How do you grip a protein surface where oily and charged groups lie side by side? On this PilZ domain-containing protein from Clostridiaceae, the site mixed hydrophobic side chains with lysines, arginines and exposed backbone. A binder had to cover the former without stranding the latter away from water. The structures and binding effects we'll discuss were all computational predictions, with no experiments behind them.

Here is the target: MVVEKRRYKRVKFDCEILYPTVIYNNEKRLFSDNCKLYTVDISEAGIALKSNFFIPKDAFITFFLRIEDHLPFRALVKVRWNKSSNGFFFCGGEFIALNLEDIHKIRTYITKHTNNMEV

And here is the starting minibinder, of 86 residues: MLERLRRLVRRLNEKDREAFRSVFRDVERAYSESGGNFTERTLAAIERAKEKFIRFIEESASADEDSSVLLELLEFFSELKRRFLQ

The predicted pose of the binder on its target:
């Protein structure tokens, strides 16, 4: 049998996130043109991000996410961890209330980019 | 489920509680008509609510206490969805 169902496959996924909104402590954070946010990897349950600005744990991030040729969809992520490395900030978060259609887009991408699966 | 939903809804100020009244009624109706079971109809109502809540949060001039309550509602809905998909 495969691993526990709460553990999801992660695949590399590298794209720039445009126009994110970060919400933390009842405040919205507006970003300048110098702020950059990129994806690192993705699973059905969550996403890892890389940025040149700090994103605190427990922040919410909303943004449009485009997977290959599909229409973009609005994602909401709650930050579960963060760390700094080599002059960049990294964080990982859980998708909140993804629609079934959007889960399908992520599943299809993961299946396409997963070579082997072993238990 | 309905008790947690109602507690969270009561934390909204009157203006926002009224603005989303039909959304909360749709979720409650879908759940009640399913005999108190989480179903595809309930999931569809929750997905519509997500779109409205996020749009409201994004369009507000500033985040406030009600934005935090709507985010808590979305976390609660996400927990219910996980139960449904198991």
């Amino acid at each position: 049998m495969v691993v526990e169902k709460r553990r999801y496959k992660r695949v590399k996924f590298d794209c720039e996130i445009l126009y994110p909104t970060v919400i933390y402590n009842n405040e919205k954070r507006l970003f300048s043109d110098n702020c950059k946010l990129y994806t690192v990897d993705i699973s059905e349950a969550g996403i890892a991000l890389k940025s040149n600005f700090f994103i605190p744990k427990d922040a919410f991030i909303t943004f449009f996410l485009r997977i290959e040729d599909h229409l973009p969809f609005r994602a909401l992520v709650k930050v579960r961890w963060n760390k700094s490395s080599n002059g960049f900030f990294f964080c990982g978060g859980e998708f909140i209330a993804l629609n079934l259609e959007d889960i399908h887009k992520i599943r299809t991408y993961i299946t396409k980019h997963t070579n082997n699966m072993e238990v | 489920m309905l008790e947690r939903l109602r507690r969270l809804v009561r934390r909204l100020n009157e203006k926002d509680r009224e603005a989303f009244r039909s959304v909360f009624r749709d979720v409650e109706r879908a759940y009640s008509e399913s005999g108190g079971n989480f179903t595809e109809r309930t999931l569809a109502a929750i997905e519509r609510a997500k779109e409205k809540f996020i749009r409201f949060i994004e369009e507000s001039a500033s985040a406030d206490e009600d934005s935090s309550v709507l985010l808590e509602l979305l976390e609660f809905f996400s927990e219910l969805k996980r139960r449904f998909l198991q």

The binder met the target through its third and fourth helices and the loop between them. Each mutant was made from, and compared with, the best design so far, which I'll call the parent sequence.

## Mutant 1: L74N

L74N was strongly disfavored by the calculation. The binder's L74, on helix 4, had rested against target L76, and with asparagine the complex could not be modelled reliably. A polar amide was probably a poor partner for that leucine.

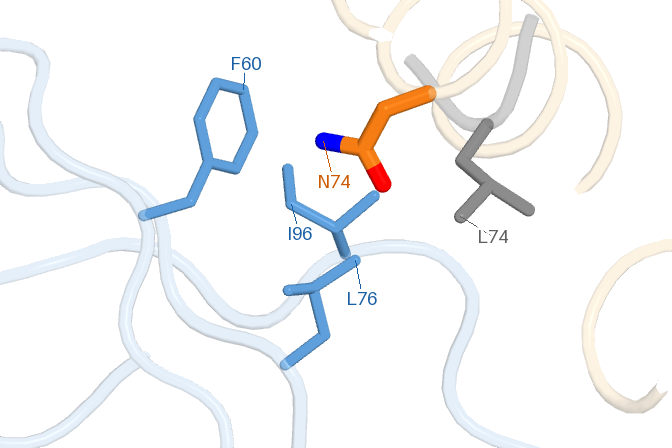
L74N laid onto the parent's pose near target F60, L76 and I96, with the old side chain gray, the new one orange and target residues blue. Throughout, dashed lines are the polar contacts of just the one model drawn; only those that persist from model to model count as bonds in the text.

## Mutant 2: E47A and E58D

Together, E47A and E58D were predicted to weaken binding greatly. On helix 3, E47 had touched target N99 and hydrogen-bonded to the L100 backbone, while E58 had bonded to target K28 and T62 and paired with R74. No dependable arrangement emerged, and either shortened side chain could have been responsible.

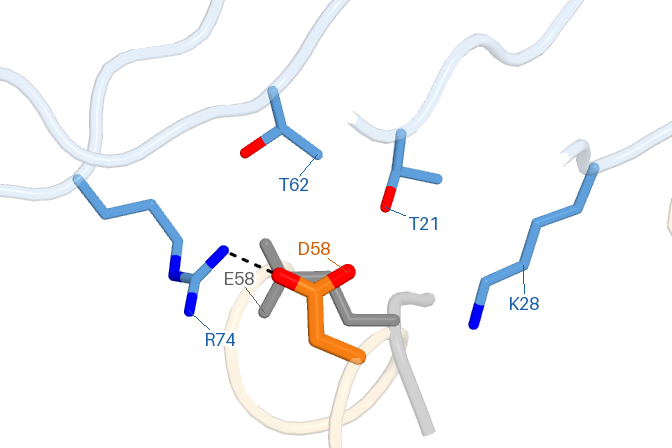
E58D beside target T21, K28, T62 and R74.

## Mutant 3: L74M

L74M gave a poorer predicted binder, though the loss was milder than with asparagine. Methionine kept an oily side chain available for target L76, yet the binder's placement became uncertain. Both results suggested that leucine's branched shape mattered along with its hydrophobicity.

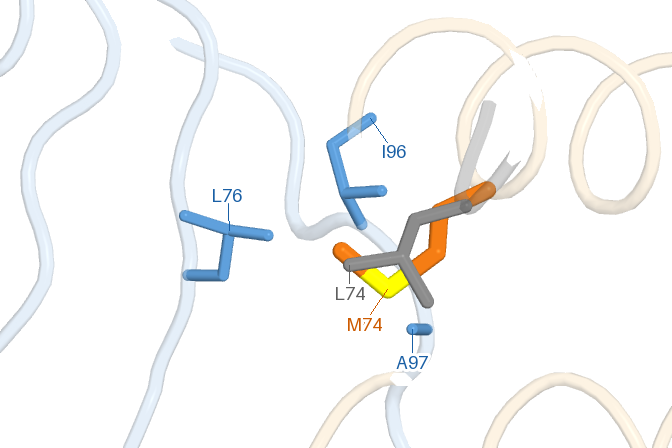
L74M with target L76, I96 and A97.

## Mutant 4: E47Y and E75Y

The pair E47Y and E75Y was predicted to be very harmful. E75, on helix 4, had lain against target F60 and formed a salt bridge with K78. Tyrosines removed that charge and the one near target N99 while adding bulk, but without a trustworthy model I can't apportion the damage.

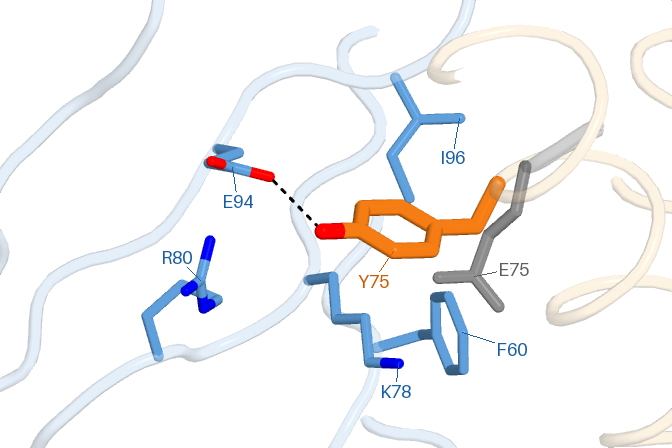
E75Y among target F60, K78, R80, E94 and I96.

## Mutant 5: E58K and R82S

Combining E58K with R82S was predicted to destabilize the complex severely. Binder R82 had no lasting contact, whereas E58 had paired with target R74. Lysine may have been repelled by that arginine, though the binding mode was unresolved and neither change was tested alone.

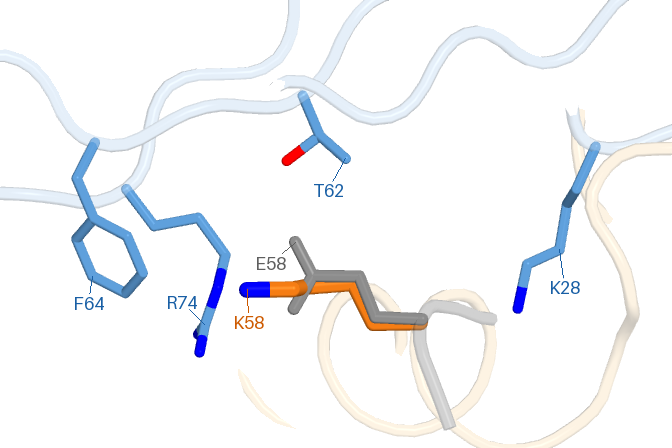
E58K overlaid on the parent's pose, near target K28, T62, F64 and R74.

## Mutant 6: E47D

E47D was predicted to strengthen binding. Aspartate still touched target N99 but gave up the hydrogen bond to the L100 backbone. Meanwhile, binder K50 gained a hydrogen bond to N99, and binder S78 and K81 settled against target A97. Perhaps the shorter acid let both helices sit closer to this loop. This mutant became the parent sequence.

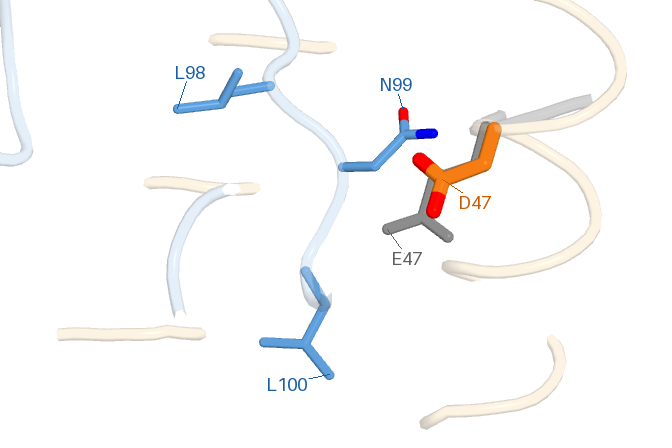
E47D next to target L98, N99 and L100.

## Mutant 7: I57Y and E59D

With I57Y and E59D, the design was a far poorer predicted binder. Binder I57 had leaned on target I23 and bonded through its backbone to K28, which E59 only grazed. The larger tyrosine may not have fitted, but the changes came together and left no reliable structure to inspect.

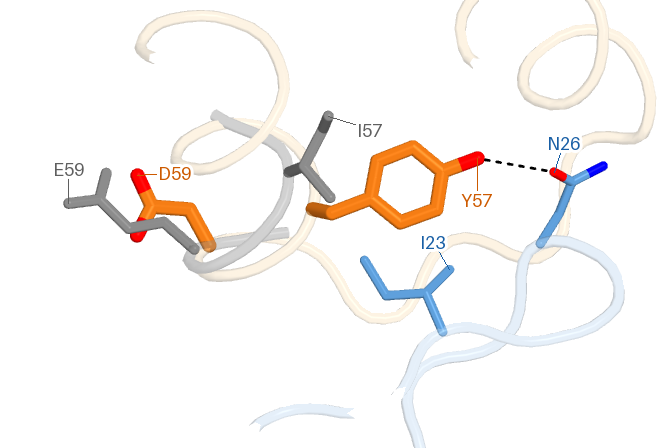
I57Y and E59D, with target I23 and N26.

## Mutant 8: E58W

The calculation heavily disfavored E58W. The glutamate had fitted against target T62 and R74, hydrogen-bonding to one and pairing with the other. With tryptophan, no convincing complex was found, plausibly because the rigid double ring needed too much room.

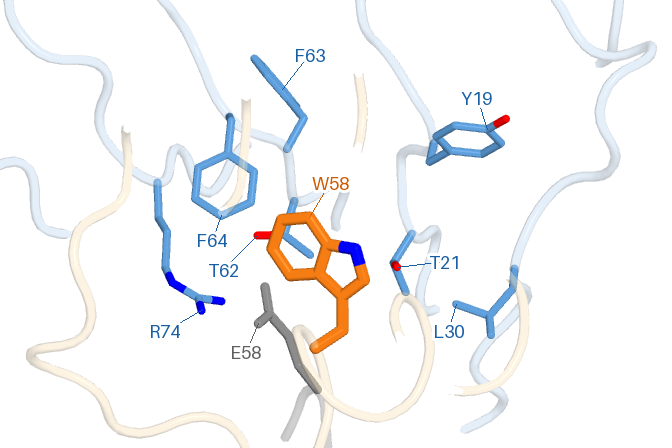
E58W amid target Y19, T21, L30, T62, F63, F64 and R74.

## Mutant 9: E79R

E79R was predicted to be harmful. Neither side chain at this helix 4 position kept a steady hold on the target, although binder K81 lost touch with target A97. The contacts offered no clear explanation.

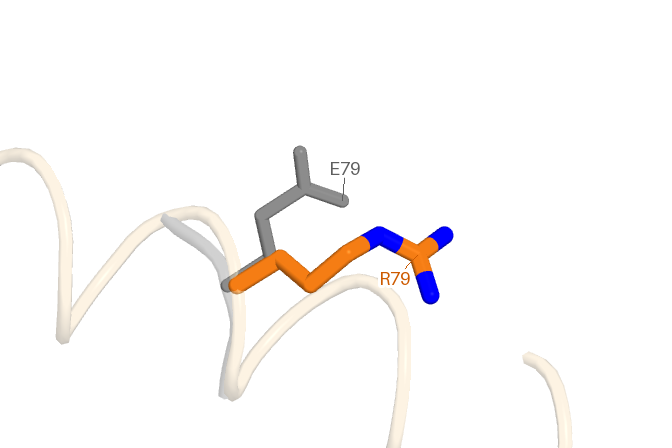
E79R, with no target residue close enough to be drawn.

## Mutant 10: E58L and S60A

E58L with S60A made a much better predicted binder. Leucine surrendered the salt bridge to target R74 and the hydrogen bonds to K28 and T62, and nestled against T21 and T62 instead. The binder's A60 dropped the backbone bond that serine had made to target K28.

Elsewhere, binder D47 bonded to the target's L100 backbone, and K50 exchanged N99 for contact with R74 and its backbone. Binder I57 lost its bond to K28, and A63 left N26.

Threonines carry methyl groups, so a medium-sized hydrophobic residue may have suited this spot better than a charged or very large one. Still, S60A could deserve some of the credit. Both changes joined E47D in the new parent sequence.

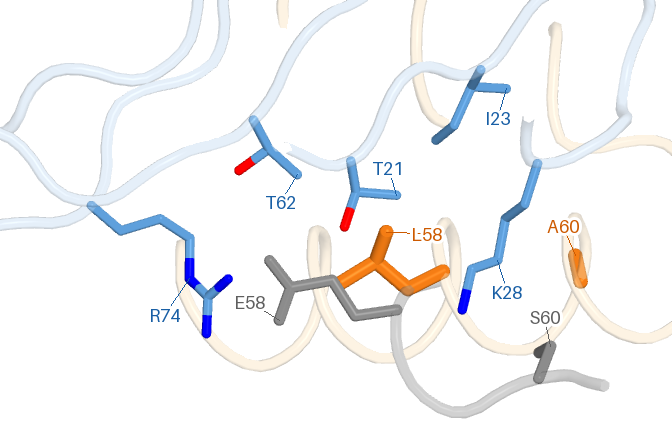
E58L and S60A near target T21, I23, K28, T62 and R74.

## Mutant 11: L43A and I54F

L43A plus I54F was predicted to weaken binding sharply. On helix 3, L43 had covered target L100, and I54 had lain against target R74. One change removed hydrophobic surface and the other added bulk, and the model could no longer place the binder with confidence.

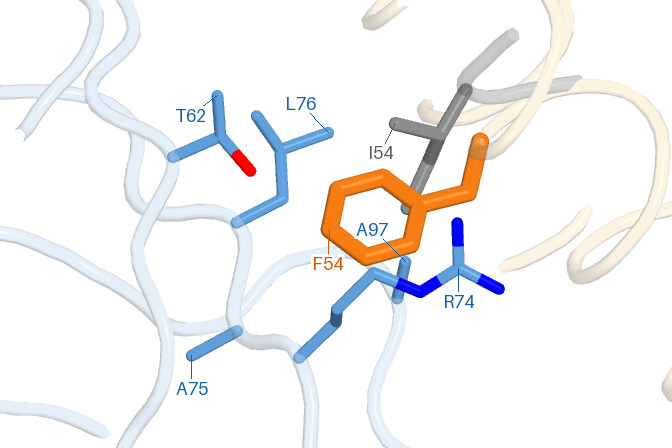
I54F with target T62, R74, A75, L76 and A97.

## Mutant 12: I54F and S78T

Pairing I54F with S78T was also strongly disfavored by the calculation. The binder's S78 had hydrogen-bonded to the target's F95 backbone and touched I96. Threonine kept the hydroxyl but added a methyl group. No clear binding mode remained, and this pair couldn't tell us which change was at fault.

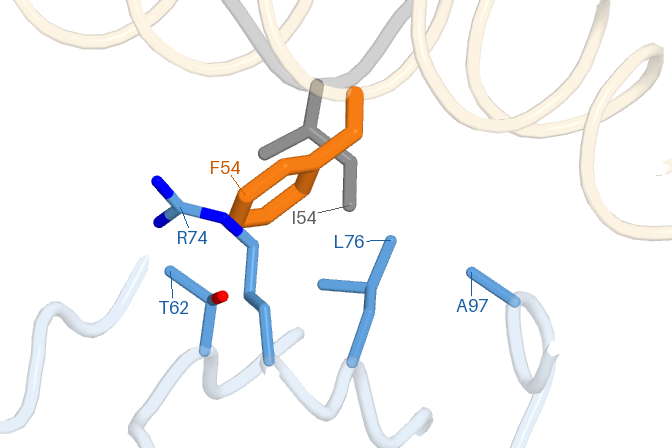
I54F laid onto the parent's pose, near target T62, R74, L76 and A97.

## Mutant 13: I54F

On its own, I54F was predicted to destabilize the complex greatly. Isoleucine had fitted against target R74, and phenylalanine left the docking uncertain. Aromatic rings often stack well on arginine, but here there was probably too little space. This change alone was enough to account for the previous two results.

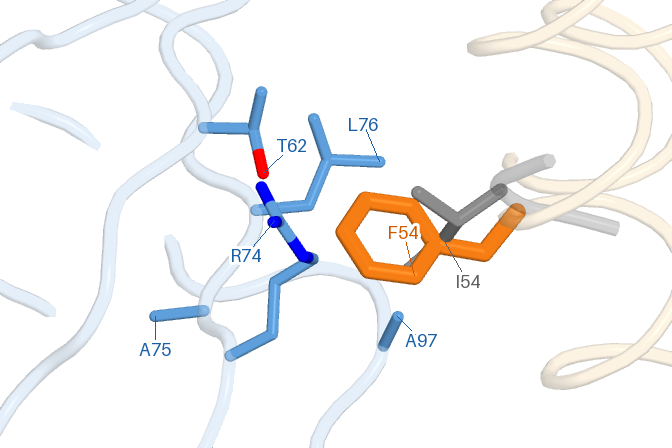
I54F facing target T62, R74, A75, L76 and A97.

## Mutant 14: L70M and S78T

L70M and S78T together were predicted to be very harmful. Binder L70 had no persistent target contact, while S78 sat against the target's F95 backbone and I96. The extra methyl may have crowded that spot, or methionine may have disturbed the binder's own packing. The model was too uncertain to decide.

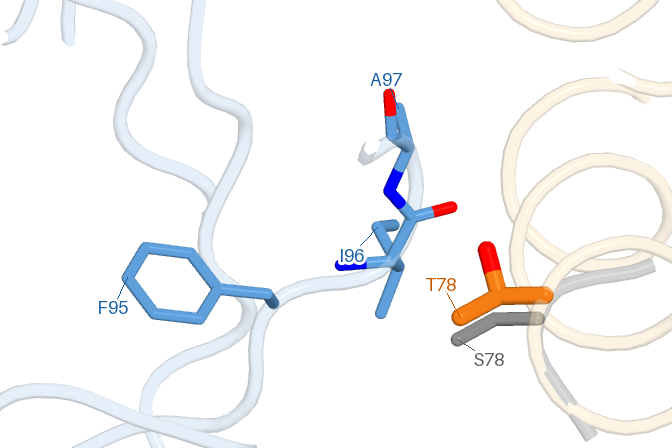
S78T overlaid on the parent's pose, beside target F95, I96 and A97.

## Mutant 15: I54F and A63I

I54F combined with A63I yielded a far poorer predicted binder. A63, at the end of helix 3, had no regular partner in the parent. The complex again lacked a credible structure, so enlarging this residue did not offset the phenylalanine near target R74.

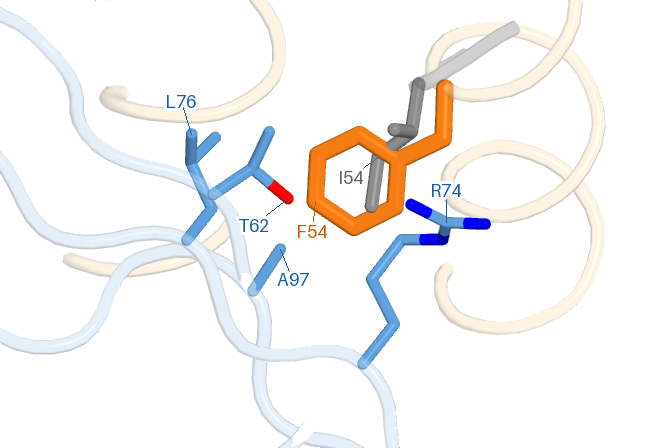
I54F close to target T62, R74, L76 and A97.

## Mutant 16: A63I

By itself, A63I was predicted to weaken binding. Unlike alanine, isoleucine reached target I23, N26, E27 and K28. Binder I57 and L58 gained backbone bonds to K28, and K50 bonded to N99. But binder L43 and D47 both let go of target L100, and K50 lost the R74 backbone. The added bulk may have tilted the binder, gaining contact at one end at the other's expense.

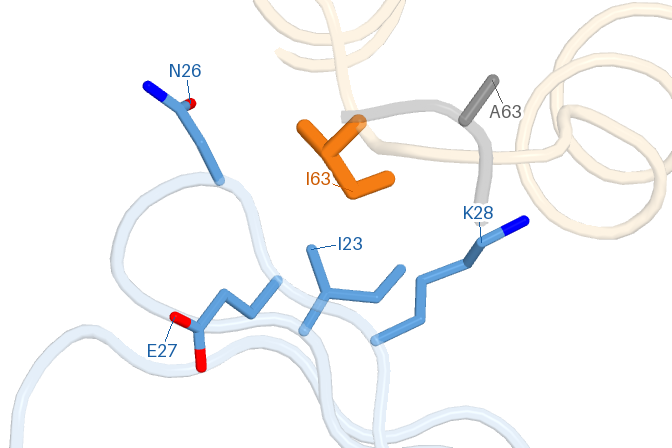
A63I near target I23, N26, E27 and K28, with the old binder laid onto the new pose.

## What the target wants

The best design was mutant 10, carrying E47D, E58L and S60A. It was a far better predicted binder than the start, with a confidently modelled interface.

Its sequence was: MLERLRRLVRRLNEKDREAFRSVFRDVERAYSESGGNFTERTLAAIDRAKEKFIRFILEAASADEDSSVLLELLEFFSELKRRFLQ

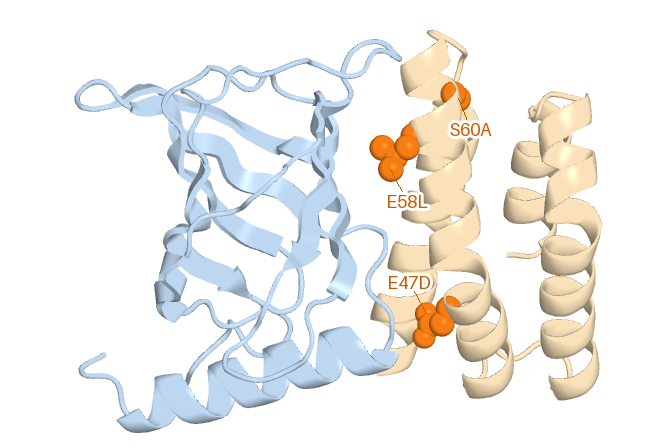
The whole final complex, with the target pale blue, the binder pale orange and side chains that differ from the start as orange spheres.

On helix 3, the predictions favored a short acid at 47 beside target N99 and L100, isoleucine at 54 against target R74, and leucine at 58 against target T21 and T62, in company with alanine at 60. Binder K50 and E51 supplied salt bridges to target D102 and R74, respectively.

On helix 4, they favored keeping leucine at 74, even though it had no steady target contact in the final model. Other contacts were modelled but never tested singly. Binder L43 and L85 covered target L100, and L71 met target F60. Binder E75 paired with target K78 and R80, R82 paired with target E94, and the small S78 bonded to the target's F95 backbone.

As for what to avoid, the predictions argued against phenylalanine at binder position 54, tryptophan at 58, isoleucine at 63, asparagine or methionine at 74, and arginine at 79. Overall, they favored closely fitting aliphatic side chains, flanked by complementary charges and backbone hydrogen bonds, with little room for added bulk.